User: The target is a bacterial IraD/Gp25-like domain-containing protein.

Target sequence: MVAEDESIRQAILLLISTVPGERVMRPSYGCLLHRLIFSPNDDTTAGLAIHYVRQALERWEPRIDILKIDAGRNETDPGRLDVSLAYRVRATLRTDELIIPVRLTDEVPA

Starting binder: DRELNFKYKNRLGVFLIDKNGELELKAYKISSDDSEKEIEKIIKKLKKKYPDYKIIVFYGDKIIVLN

The two are predicted to dock like this:
């Protein structure tokens, strides 16, 4: 029971942290969050983060129903964008939540 | 019109993932004259500073996966 839900949770974390092209055997697998590298931490970037995460999950994680994806600036850390995901595991009907912290760092000298 | 352009001259993008799944997106300024040497130096620094992180580097059309 807990092991299946934990396996799905880990698969979601892997998917979101994988860039398409990274896996030789599945070059389309992954999530486009890396496209935000040069983006400011604003509402448009939050909307794109939601879109990229939803797109990846809909394509690659069929064992869940997405209940809600939201994103916003962290209230105490302005460089941090928090993506929150609520989902239901189809096989068990249990729900779970993830917060995926994304730090957007300004450009630095080499 | 918010499309990320990795082909910007003088720029290298970095995607870092720590053991807990926290993501960090970084950008570096690099010289266009000796960009490959500067990229190698940045990669060495990243591996040293973040030895337990997954690190993905973007420059132009290139994607370089570290760790």
């Amino acid at each position: 029971m807990v092991a299946e839900d934990e396996s799905i949770r880990q698969a979601i974390l892997l998917l979101i942290s994988t860039v398409p092209g990274e896996r030789v055997m599945r070059p389309s697998y992954g999530c486009l969050l890396h496209r935000l590298i040069f983006s400011p931490n604003d509402d448009t970037t939050a909307g794109l983060a939601i879109h990229y995460v939803r797109q990846a999950l809909e394509r690659w994680e069929p064992r869940i129903d997405i209940l809600k994806i939201d994103a916003g600036r962290n209230e105490t850390d302005p460089g941090r964008l928090d993506v929150s995901l609520a989902y239901r595991v189809r096989a068990t009907l249990r729900t779970d939540e993830l917060i995926i912290p994304v730090r957007l760092t300004d450009e630095v000298p080499a | 019109d918010r499309e990320l352009n990795f082909k910007y001259k003088n720029r290298l993008g970095v995607f870092l993932i720590d053991k807990n799944g926290e993501l960090e997106l970084k950008a570096y300024k690099i010289s266009s004259d000796d960009s490959e040497k500067e990229i190698e130096k940045i990669i060495k620094k990243l591996k040293k500073k973040y030895p337990d992180y997954k690190i993905i580097v973007f420059y132009g059309d290139k994607i370089i996966v570290l760790n």

The structures are modelled, and all effects on binding are predictions that no experiment has tested.

What does E3R/A27V do to the binder?

Expert: The modelled interface deteriorates. Binder Glu3, in the first helix, has no steady partner, while Ala27, in the second strand, rests against target Phe38 and Glu107 and forms a backbone hydrogen bond with Val108. The variant cannot be placed reliably. Branched valine may crowd that spot, but the two swaps cannot be judged separately.

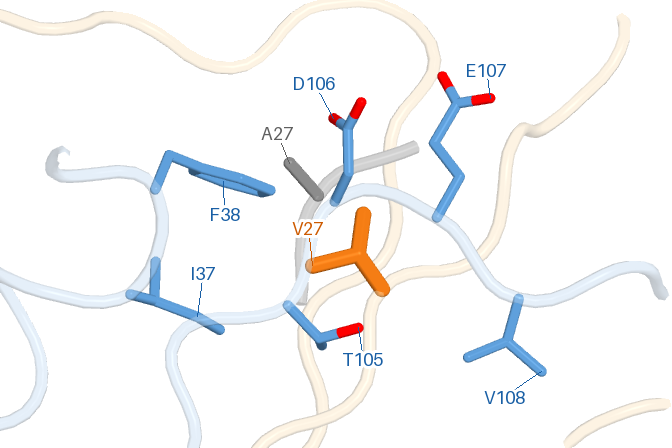
A27V near target Phe38, Glu107 and Val108, with the old side chain gray, the new one orange and target residues blue. Dashes in these pictures mark polar contacts in a single prediction; the description keeps to bonds found in a majority of the models.

User: How does K54H fare?

Expert: It also worsens the modelled interface. Binder Lys54, in the third strand, hydrogen-bonds to the backbone of target Ser17 and forms a salt bridge with target Glu22. With histidine, no dependable arrangement emerges, plausibly because it is shorter and mostly uncharged.

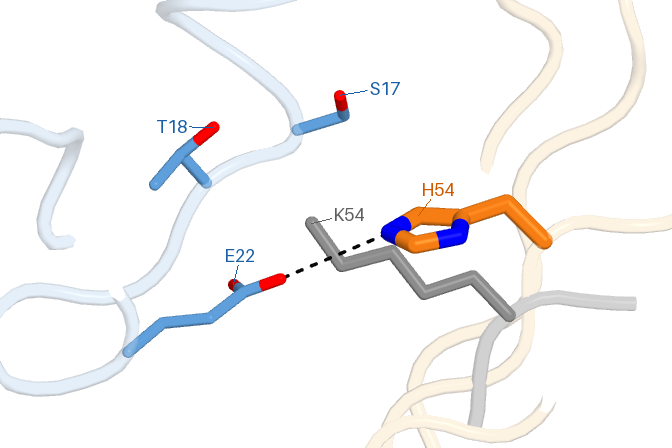
K54H beside target Ser17, Thr18 and Glu22.

User: What about A27H?

Expert: The modelled interface deteriorates, and the binder's placement becomes uncertain. This swap acts alone, so position 27 itself matters. The space beside target Phe38 and Glu107 probably suits a methyl group better than a polar ring.

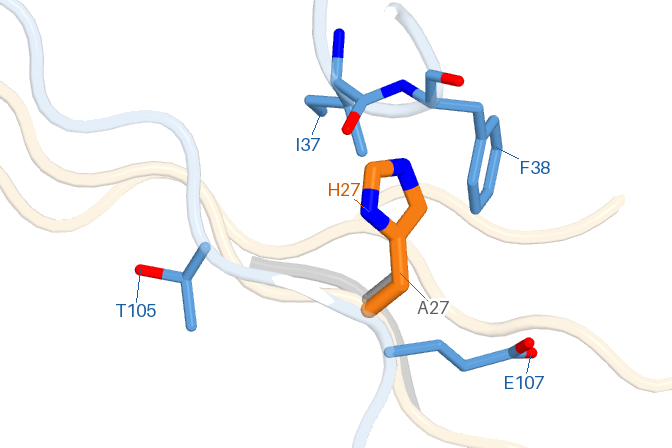
A27H overlaid on the earlier pose, near target Phe38 and Glu107.

User: And R2N/A27G?

Expert: Again the modelled interface deteriorates, so the starting design remains the current lead. Binder Arg2, in the first helix, forms a salt bridge with target Asp42 and touches Thr44. Asparagine removes that charge, while glycine removes Ala27's methyl group and may loosen its strand. Either could explain why this design has no reliable placement.

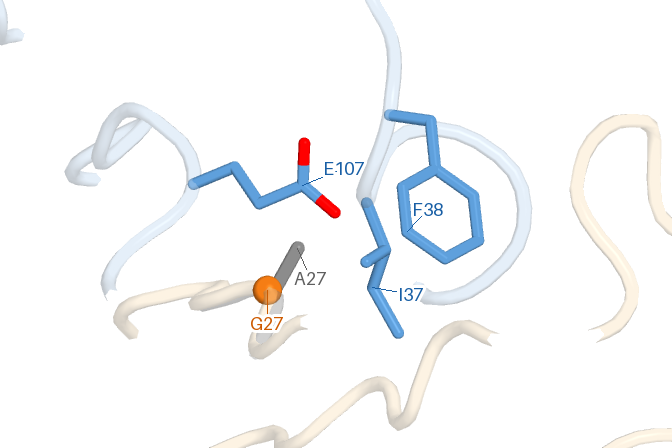
A27G overlaid on the earlier pose, near target Ile37, Phe38 and Glu107.

User: What happens with I63M?

Expert: The modelled interface improves, and this design becomes the current lead. Binder Ile63, in the fourth strand, only grazes target Val19 and Pro20, whereas methionine lies against target Val19, Gly21 and Glu22. Its longer, flexible side chain seems better able to follow this loop.

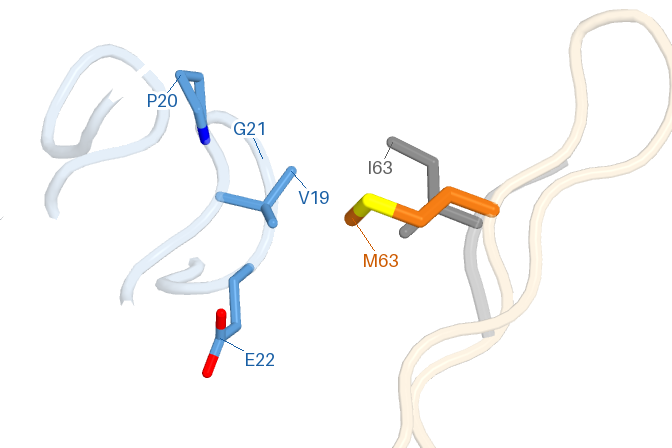
I63M beside the target loop from Val19 to Glu22.

User: How about adding F15H/I56Y?

Expert: The modelled interface deteriorates sharply. In the current lead, first-strand Phe15 contacts target Ser17, Val19 and His34, and third-strand Ile56 contacts target Val19 and Glu22. The variant has no trustworthy pose. Extra polarity or bulk around target Val19 may be responsible, though neither swap can be singled out.

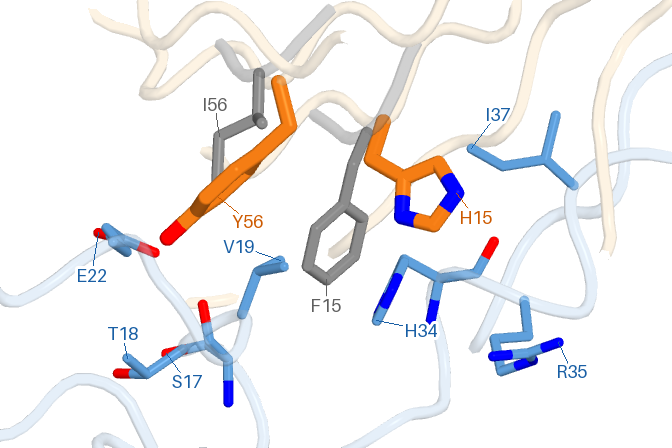
F15H/I56Y overlaid on the earlier pose, near target Ser17, Val19, Glu22 and His34.

User: What does L4F/G21F do?

Expert: This pair improves the modelled interface and joins I63M in the current lead. Just before the swaps, neither binder Leu4 nor Gly21 has a steady target contact. Now Phe4, in the first helix, meets target Arg35, Ile37 and Phe38, and Phe21, in the second strand, reaches target Leu13. Both rings plausibly bury more nonpolar surface, but their separate contributions are unknown.

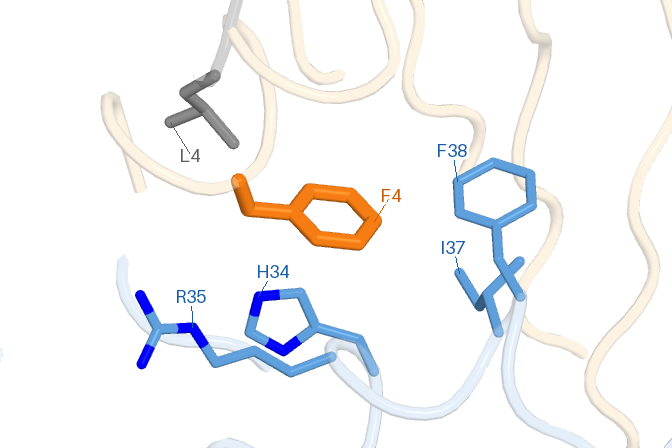
L4F near target Arg35, Ile37 and Phe38, with the old binder overlaid on the new pose.

User: And K29R?

Expert: The modelled interface is about the same, so the binder keeps Lys29. This second-strand residue touches target Glu107 and makes backbone hydrogen bonds with Val108 and Ala110. Arginine preserves these, adding contact with target Pro109 and a salt bridge to Glu107. However, binder Arg11 stops packing against Glu107, which may offset the gain.

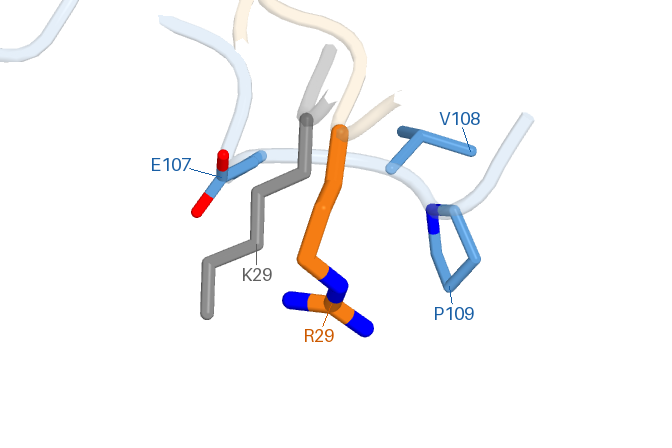
K29R beside target Glu107, Val108 and Pro109.

User: What comes of F15M?

Expert: The modelled interface improves, and Met15 enters the current lead. It retains the ring's contacts with target Val19 and His34 and also reaches Ser17, perhaps because a flexible chain fits this uneven surface better. Elsewhere, binder Lys29 gains target Pro109, but binder Leu23 loses target Ile100, and binder Lys29 and Ile42 let go of target Ala110. The contacts thus explain the gain only partly.

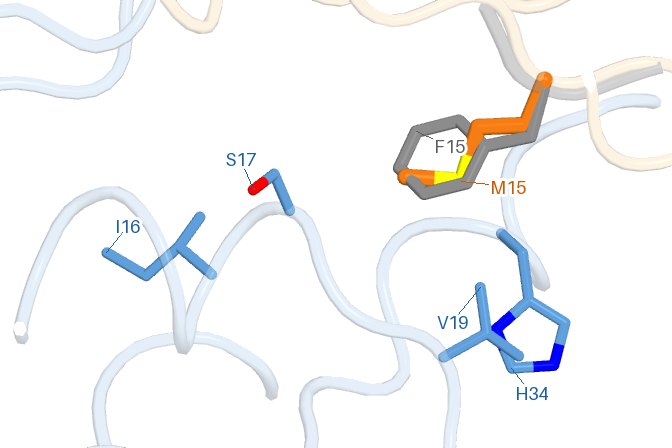
F15M among target Ile16, Ser17, Val19 and His34.

User: How does I17V compare?

Expert: It leaves the modelled interface essentially unchanged and is not kept. Either side chain at this first-strand position touches target Ser17, so isoleucine's extra carbon appears dispensable. Binder Lys29 trades target Pro109 for a backbone bond to Ala110, and binder Phe4 loses target Phe38.

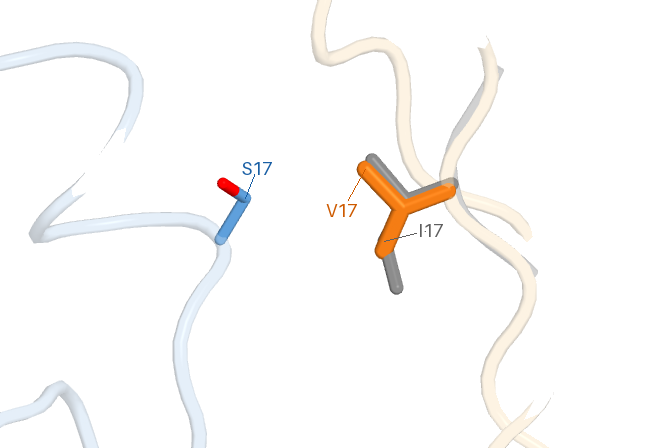
I17V next to target Ser17.

User: What about L23I?

Expert: The modelled interface holds steady, and Leu23 stays. Both residues sit against target Ser17 and Val102 and tie the binder's second strand to target Pro101 and Arg103 through backbone hydrogen bonds. Isoleucine also reaches target Ile16 without evident benefit, suggesting that either shape supports the strand pairing.

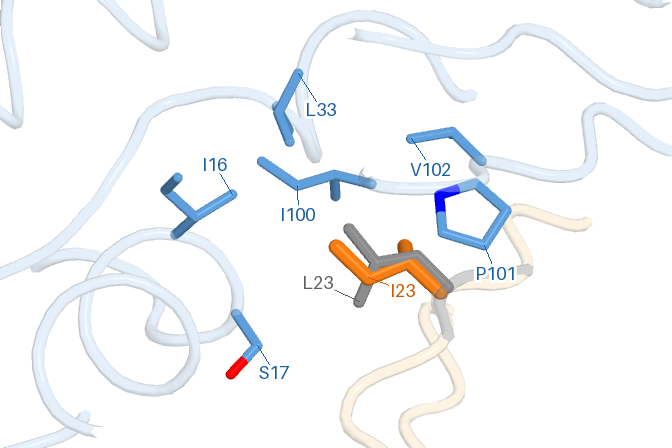
L23I near target Ile16, Ser17, Pro101 and Val102.

User: What is the effect of K54N?

Expert: The modelled interface deteriorates greatly. Binder Asn54 has no lasting target contact, giving up lysine's hydrogen bond to target Ser17 and salt bridge with target Glu22, while some distant contacts shift too. Together with K54H, this suggests that the position needs both reach and positive charge.

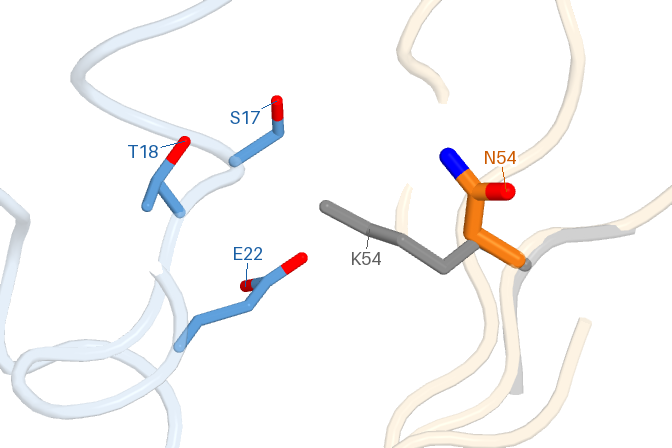
K54N beside target Ser17, Thr18 and Glu22.

User: And M63K?

Expert: This design has a much poorer modelled interface. Methionine's packing along target Val19, Gly21 and Glu22 gives way to a hydrogen bond with the backbone of target Pro20, and binder Lys54 loses its bond to target Ser17. Since methionine also beats isoleucine, the loop seems to prefer a side chain that is both long and nonpolar.

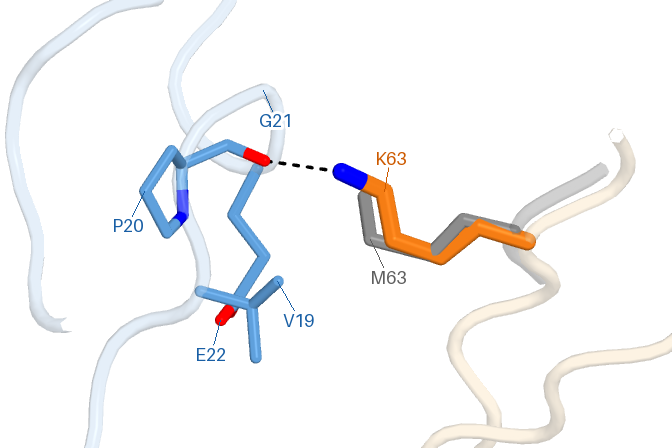
M63K beside target Val19, Pro20, Gly21 and Glu22.

User: How does L25Y turn out?

Expert: The modelled interface deteriorates severely. Binder Leu25, in the second strand, nestles among target Leu36, Ile37, Val102 and Leu104, with backbone hydrogen bonds to Arg103 and Thr105. The tyrosine design cannot be positioned with confidence. Its larger ring and hydroxyl probably do not fit this hydrophobic pocket.

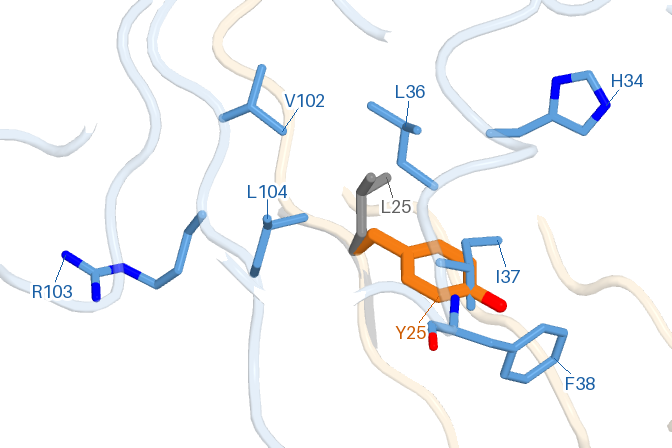
L25Y overlaid on the earlier pose, among target Leu36, Ile37, Val102 and Leu104.

User: What does F58Y change?

Expert: It makes the modelled interface far worse. Binder Phe58, in the third strand, contacts target Val19, His34 and Ile37. Tyrosine keeps His34 and Ile37 but loses Val19, while binder Met63 loses target Glu22 and binder Lys29 loses target Pro109. The added hydroxyl may be costly to bury and may disturb nearby packing.

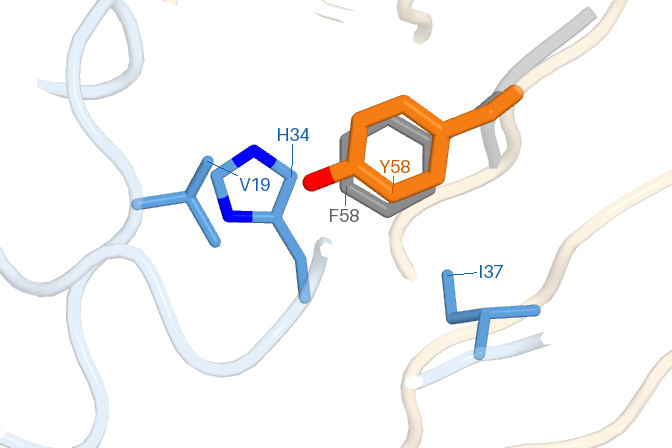
F58Y among target Val19, His34 and Ile37.

User: And K29Y?

Expert: There is little net change in the modelled interface, so the current lead stands. Tyrosine touches target Phe38 in place of lysine's contacts with Glu107, Val108 and Pro109. Binder Lys26 gains a salt bridge to target Glu107, and binder Ala27 gains target Ile37 and Thr105, but binder Asp1, Tyr8 and Arg11 lose contacts. The changes apparently cancel.

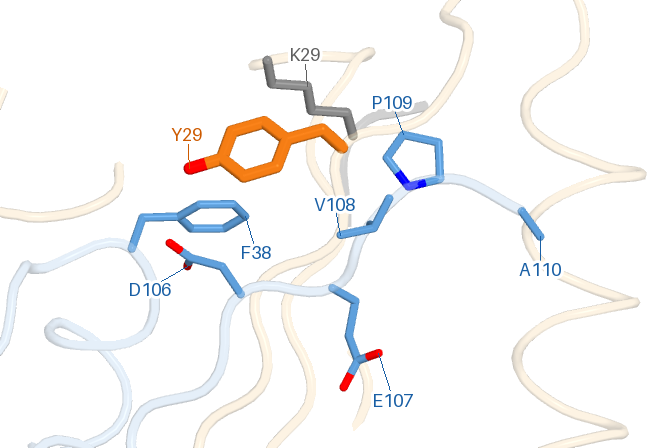
K29Y near target Phe38 and the stretch from Asp106 to Ala110.

User: Which design is best overall, and what does this target want from a binder?

Expert: The best design carries L4F/F15M/G21F/I63M. Its modelled interface is greatly improved over the start and is predicted with confidence.

Final binder: DREFNFKYKNRLGVMLIDKNFELELKAYKISSDDSEKEIEKIIKKLKKKYPDYKIIVFYGDKMIVLN

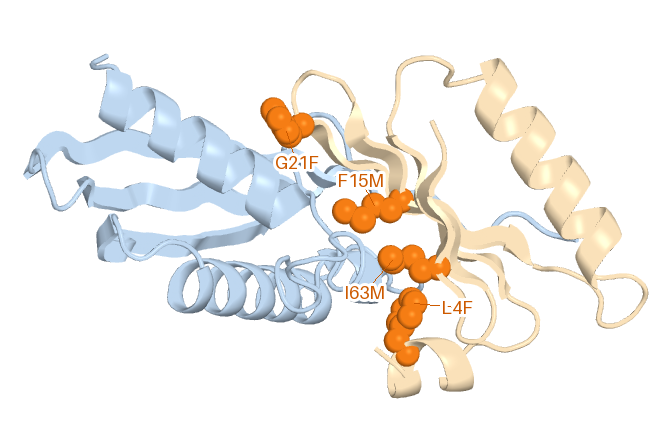
The final complex, with the target pale blue, the binder pale orange and the side chains changed by L4F/F15M/G21F/I63M as orange spheres.

The predictions favor a binder whose second strand pairs, backbone to backbone, with the target from Pro101 to Val108. On that strand they prefer leucine or isoleucine at 23, leucine in the hydrophobic pocket at 25, and alanine at 27.

Around target Val19, they favor nonpolar binder side chains: flexible Met15 and Met63, alongside Ile56 and Phe58. Binder Lys54 supplies a long, positively charged link to target Ser17 and Glu22. Phenylalanines at binder positions 4 and 21 extend the contact onto the target's helices, though they are supported only as a pair.

Binder positions 17 and 29 tolerate the swaps tried, without gain. The predictions argue against tyrosine at 25 or 58, histidine at 27, shorter neutral residues at 54 and lysine at 63, as well as the combinations F15H/I56Y, E3R/A27V and R2N/A27G.